A nanobody against CutA1, one candidate at a time

A tryptophan on a strand, with tyrosines nearby, marks this site on the bacterial CutA1 divalent ion tolerance protein. The rest of the site includes charged strand residues, loops and helices.

Target sequence: MKIYFIYSTFKNIKSAKLLASKLVKNKLAACANIIPTIYSTYIWKNKTYTDKECSMIIKTTKSRVKKAINFIKANHSYECPAITAFPISDTHKAFQKWVKDQTK

Starting nanobody: QVQLVQSGGGLVQAGGSLRLSCAASVRVSTKGAMGWYRQAPGKQRELVADITRGGMTVYADSGKGRFTISRDNAKNTVYLQMNRLKPEDTAVYYCHAERGFGPGFGAWGQGTQVTVSS

Predicted structure:
């Protein structure tokens, strides 16, 4: 059985920390890692932007991933947030069990 | 051509209360967070509070415990209840609505003066 990571980006660390706490408390994620500073570069309406953001890696299970995405979407500050999930092909077995146990 | 219309504000004695309102037009998406920033003379604009569509709130330390943000998603309106106001709360308060993929795309209200006398 595979665990899932969800990746999303956030405007500031305070909102990311609060969302991470709620995800774990609601058993939608076993844990979330916050990377406090990233630089996001993109083109929008023919202009190049570089924004300072933070990012989050959310560790969860197949059974929770859909609910976790919906929770992140509802409580995201951005109108069109990046929220992407992917299955993990290989995981240390004890960690996999722990993630399952924390998302029950 | 402001899509966010603010109301409330004004002069109040220290210890008093004010309620700010901000209504977004139907054409302004409210899927992102809405909230309030403030700017005192000579200072940078700073977050006061914001609230997501799902109701998650973030408060700046300066107003924590005294300010309450709420939103009515059906009316595209956000409210800031400010209690136990202090002279240091004196500033222009701006409504903000997040747009797009990240920071810098938001819409801003026109600003309203809040003045707290001692």

Every structure and binding change here is computed by a model, not measured. Numbering runs sequentially along each chain, without an antibody scheme.

Initially, the binder's CDR3 loop covers target Y42 and W44, CDR1 meets target S77 and E79, and CDR2 lies against the helices. Each candidate makes substitutions in the incumbent, the best binder so far.

Should I prioritize R to L at position 53 with M to Q at position 56? Prediction: no, binding falls. No reliable pose emerges. In CDR2, R53 only grazes target A74, but M56 packs against target L18, L19, K22 and N75, a partly greasy patch that may suit glutamine poorly.

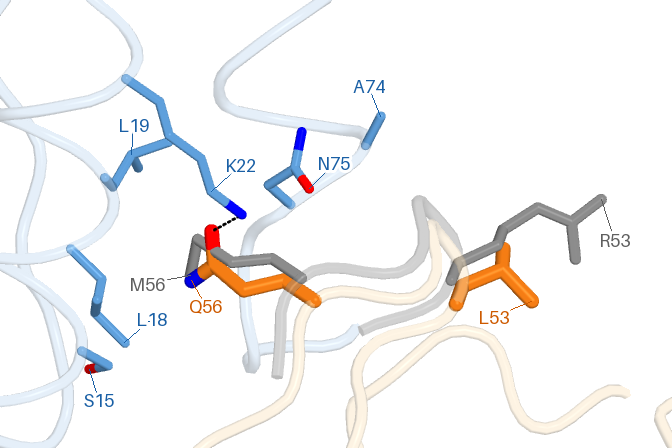
Substitutions at 53 and 56 near target L18, K22 and N75, with old side chains gray, new ones orange and target residues blue. These views use one predicted model apiece and draw its polar contacts as dashes; the text goes by what most predictions agree on, which may be fewer bonds.

Briefly: A to Q at position 33, T to Y at position 52 and P to H at position 103, and binding? Prediction: they impair it. The pose is uncertain. In CDR2, T52 hydrogen-bonds to target N75, where a tyrosine ring may not fit, but the changes beside target S77 and Y78 could also contribute.

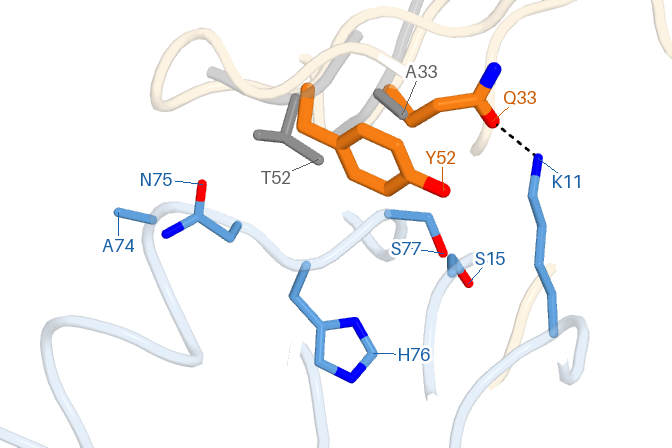
Substitutions at 33 and 52 near target N75 and S77.

Does G to Y at position 32 with T to A at position 52 gain or lose affinity? Prediction: it loses a great deal. The model cannot place it confidently. Alanine cannot keep threonine's hydrogen bond to target N75, and tyrosine may crowd CDR1 where G32 skims target S77, Y78 and E79.

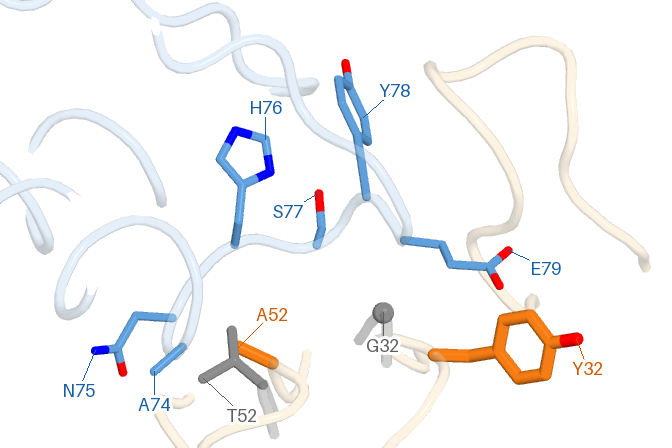
Substitutions at 32 and 52 near target N75 and Y78.

Will G to A at position 102 with F to L at position 105 engage the target more strongly? Prediction: no, about as strongly. In CDR3, A102 reaches target Y42, and L105 keeps phenylalanine's contacts with target Y42 and W44. Losing binder T52's bond to target N75 and binder F101's packing on target C80 may offset any gain.

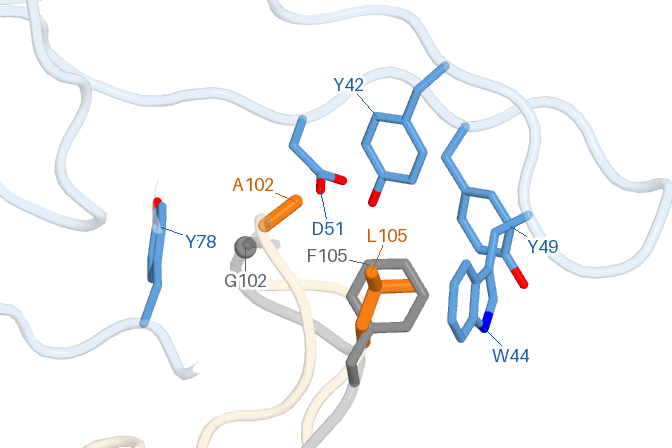
Substitutions at 102 and 105 near target Y42 and W44.

Is A to Q at position 33 with P to H at position 103 worth prioritizing? Prediction: not particularly, as binding is essentially unchanged. Q33 keeps the backbone bond to target S77. H103 trades target Y78 for Y42 and hydrogen-bonds to D51, while binder D61 loses its salt bridge to target K14. Since this pair is tolerated, tyrosine at 52 probably explains the earlier triple's decline.

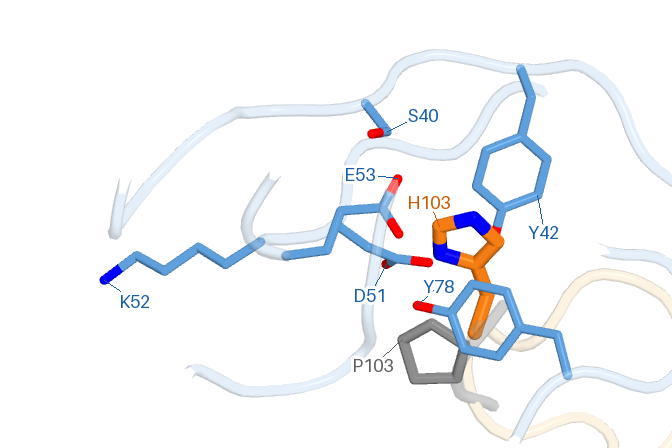
P to H at position 103 near target Y42, D51 and E53.

What do S to K at position 29 and A to L at position 33 do to binding? Prediction: they impair it. No dependable pose results. The substitutions replace S29's hydroxyl, which bonds to target E79, and put a branched side chain against target S77. Size alone is an unlikely explanation at 33, since glutamine fits.

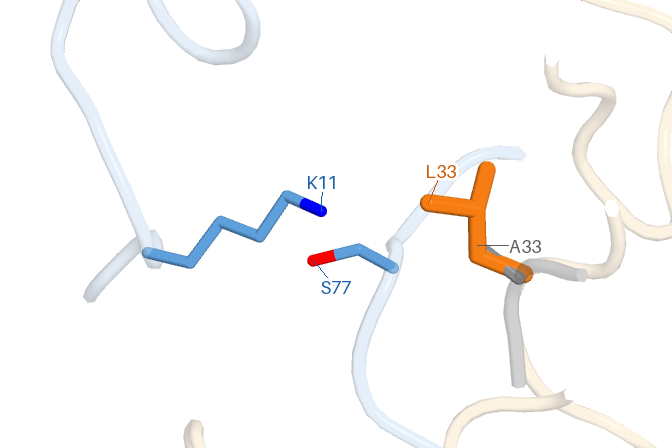
A to L at position 33 near target K11 and S77.

Is affinity gained or lost with G to S at position 32, A to R at position 33 and Y to A at position 59? Prediction: much is lost. The pose is unresolved. Binder Y59 bonds to target K14 through backbone, which alanine retains, so suspicion falls more on the CDR1 changes beside target S77.

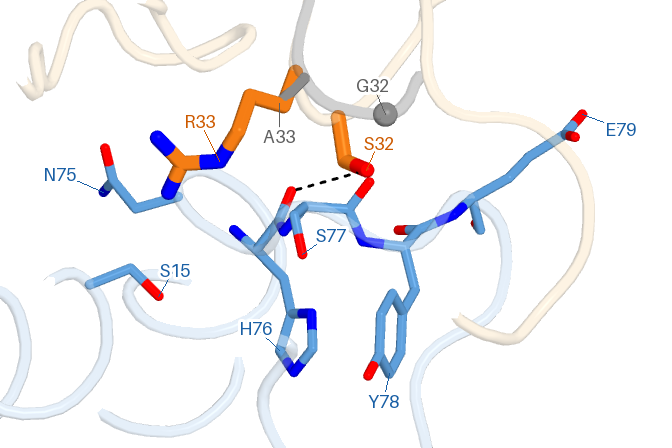
Substitutions at 32 and 33 near target S77, Y78 and E79.

Will G to L at position 55 with G to V at position 102 give a stronger grip? Prediction: no, about the same. L55, like glycine, only brushes target N75. V102 packs against target Y42, as alanine did, without evident benefit. The starting design remains the incumbent.

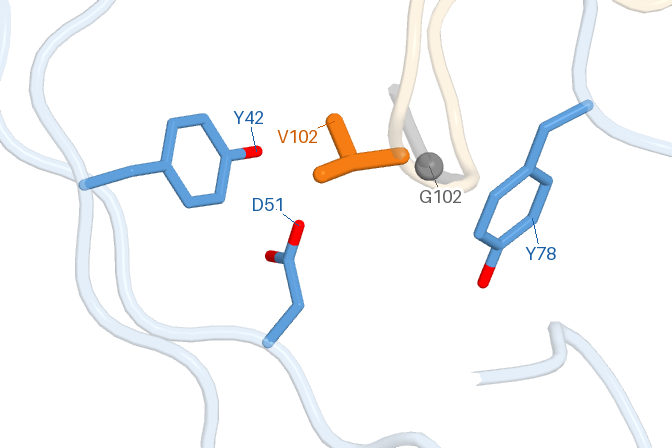
G to V at position 102 near target Y42 and Y78.

Should I prioritize G to L at position 32 with G to S at position 100? Prediction: no, binding falls sharply. The model finds no convincing pose. Binder G100 forms backbone bonds with target E79 and C80, and G32 borders the same loop, so either substitution might disturb that pairing.

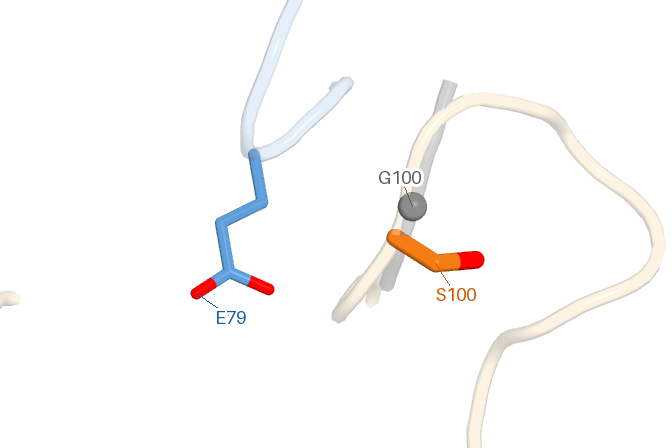
G to S at position 100 near target E79.

Briefly: E to D at position 98 with G to Y at position 100, and binding? Prediction: they improve it. The shorter D98 keeps the salt bridge to target K11 and adds packing against it. Y100 preserves the backbone bonds, so glycine is not required there, and binder R99 now packs against target E79. Both substitutions join the incumbent.

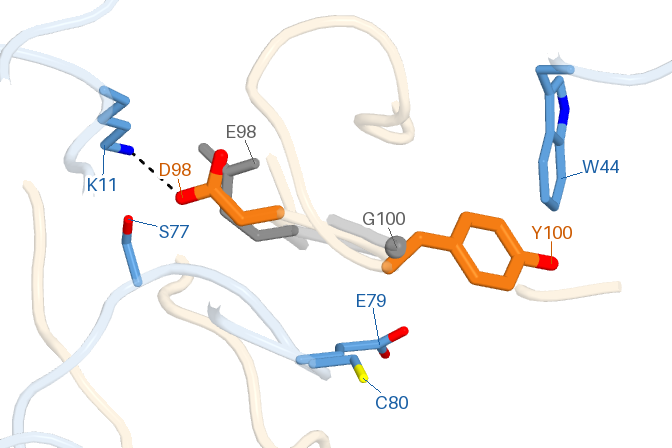
Substitutions at 98 and 100 near target K11, W44 and E79.

Does R to S at position 99 with P to A at position 103 gain or lose affinity? Prediction: it loses heavily. No trustworthy pose remains. Serine cannot replace arginine's salt bridge to target E79, and alanine lacks the proline ring that rests on target D51, E53 and Y78. Either could matter.

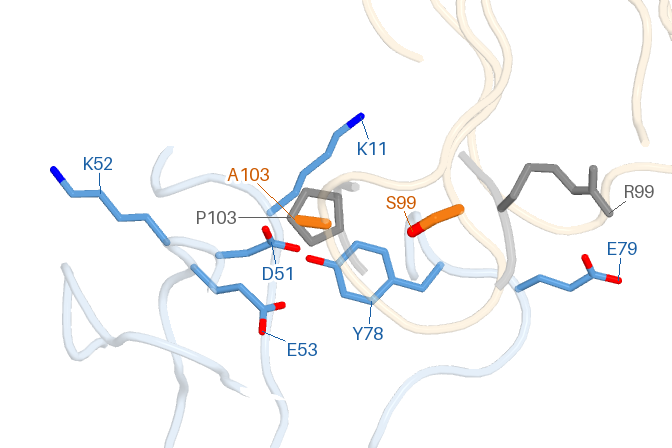
Substitutions at 99 and 103 near target E53, Y78 and E79.

Will V to T at position 28 with G to S at position 104 bind more strongly? Prediction: yes, more strongly. Neither residue at 28 makes steady contact. Where glycine hardly reaches the target, S104 packs against Y49 and hydrogen-bonds to D51, the likelier source of the gain. Both are carried forward, despite lost contacts with target K14 and C80.

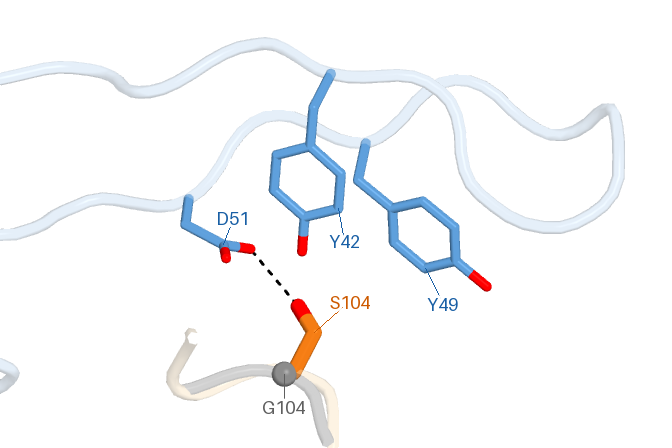
G to S at position 104 near target Y49 and D51.

Do S to Y at position 29 and G to Q at position 32 deserve priority? Prediction: no, binding drops steeply. Y29 finds no steady partner. Q32 presses against target E79, and binder R99 loses its salt bridge to that residue, suggesting that glutamine intrudes on the pair.

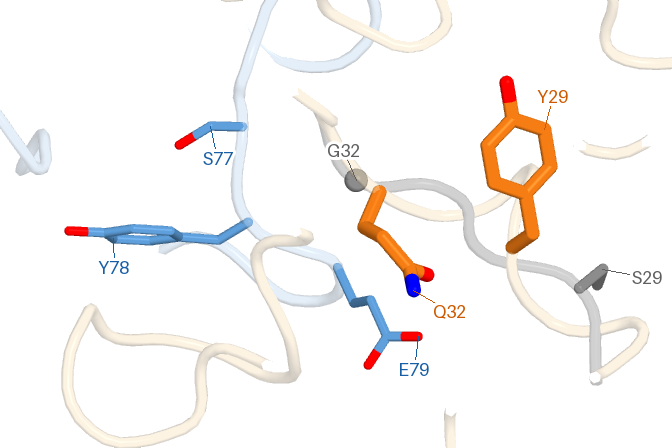
Substitutions at 29 and 32 near target Y78 and E79.

How do G to K at position 32 and R to I at position 53 affect binding? Prediction: they impair it severely. The pose is in doubt. Both original residues touch the target only lightly, so lost contacts explain little; CDR1 may instead need glycine's smallness or flexibility.

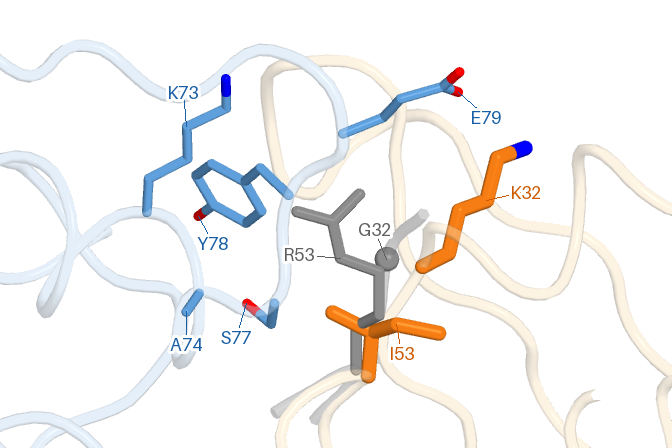
Substitutions at 32 and 53 near target A74 and E79.

Is affinity gained or lost with T to V at position 52 and G to A at position 102? Prediction: it is gained. Valine, shaped like threonine, keeps the packing on target N75 without the hydrogen bond, and A102 reaches target Y42. CDR2 loses backbone bonds to target A74 and K14, but binder D61 regains its salt bridge to K14 and binder S104 adds a backbone bond to target D51. The pair enters the incumbent, with credit unresolved.

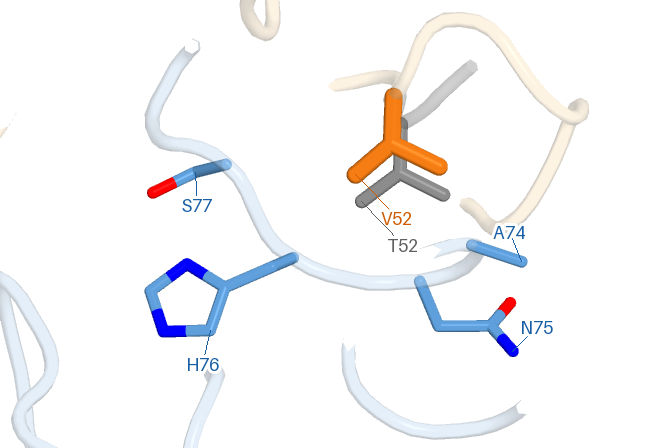
T to V at position 52 near target N75 and S77.

Will G to Q at position 32 with F to M at position 101 tighten binding? Prediction: no, it weakens greatly. F101 packs against target Y42 and W44, whereas flexible methionine leaves those rings and merely grazes E53, Y78 and C80. Binder A33, next to the new glutamine, loses its backbone bond to target S77.

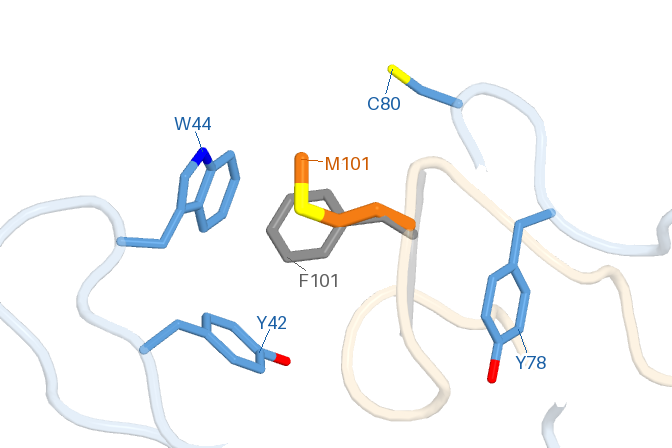
F to M at position 101 near target Y42 and W44.

Should I prioritize G to S at position 32, Y to F at position 59 and F to L at position 101? Prediction: no, binding falls. Contacts at 32 and 59 stay faint. Leucine also loses target Y42 and W44, suggesting that hydrophobicity alone cannot replace the flat ring.

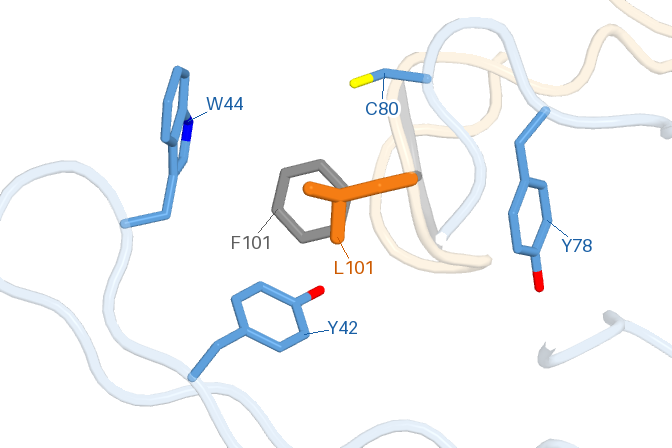
F to L at position 101 near target Y42 and W44.

Briefly: T to I at position 30, Y to S at position 59 and F to L at position 105, and binding? Prediction: they improve it. I30, like threonine, scarcely meets target E79. S59 restores the backbone bond to target K14, and L105 adds target Y49 to Y42 and W44. Either gain could help, and all three substitutions are kept.

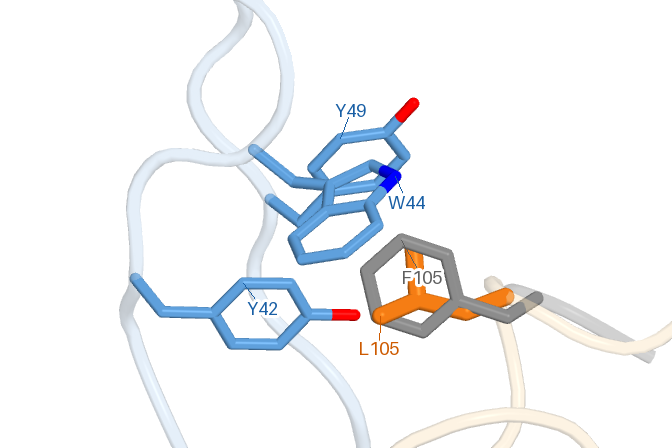
F to L at position 105 near target Y42, W44 and Y49.

Does the candidate with G to H at position 32, R to K at position 99 and F to W at position 101 gain or lose affinity? Prediction: it loses a great deal. H32 leans on target E79, while K99, though still positive, forms no salt bridge to it. The larger W101 keeps target W44 but loses Y42. Each may contribute.

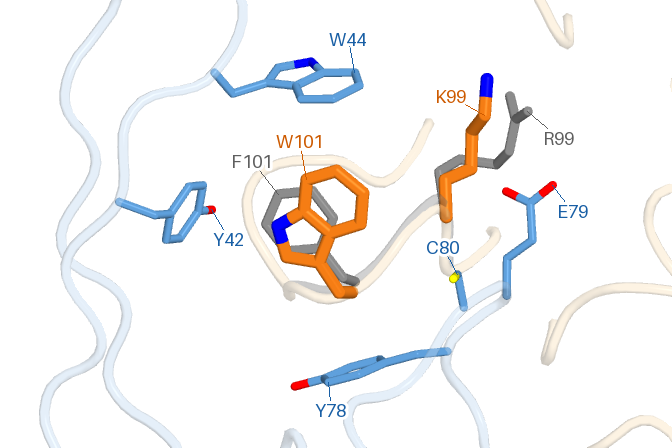
Substitutions at 99 and 101 near target Y42, W44 and E79.

The best design overall carries T28, I30, V52, S59, D98, Y100, A102, S104 and L105. It is predicted to bind far better than the start, with a confidently modelled interface.

Final nanobody: QVQLVQSGGGLVQAGGSLRLSCAASVRTSIKGAMGWYRQAPGKQRELVADIVRGGMTVSADSGKGRFTISRDNAKNTVYLQMNRLKPEDTAVYYCHADRYFAPSLGAWGQGTQVTVSS

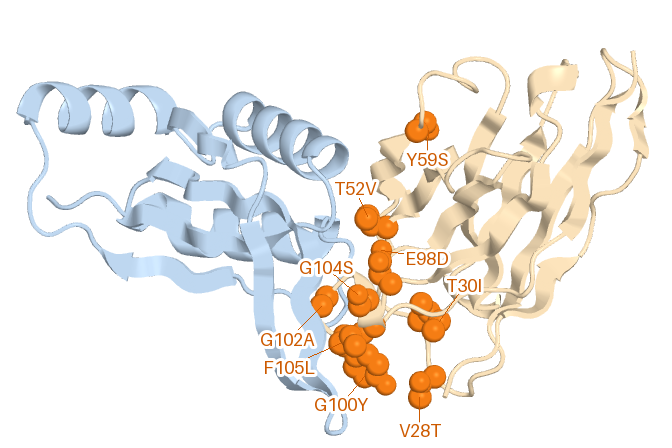
The final complex, with the target pale blue, the binder pale orange and substituted side chains as orange spheres.

The predictions favor a CDR3 that covers the target's aromatic residues: phenylalanine at 101 and leucine at 105 against Y42 and W44, alanine at 102 against Y42, and tyrosine at 100, which reaches W44 in the final model while its backbone pairs with E79 and C80. Around these, they favor aspartates at 50 and 98 for target K11, aspartate at 61 for K14, arginine at 99 for E79 and serine's hydroxyl at 104 for D51. Compact valine at 52 suits target N75, and methionine at 56 suits the helix around L18.

They disfavor tyrosine at 52 and replacing binder G32, R99 or F101. Every candidate changing G32 is predicted to bind more weakly, although these positions are never changed alone, so individual blame remains an inference.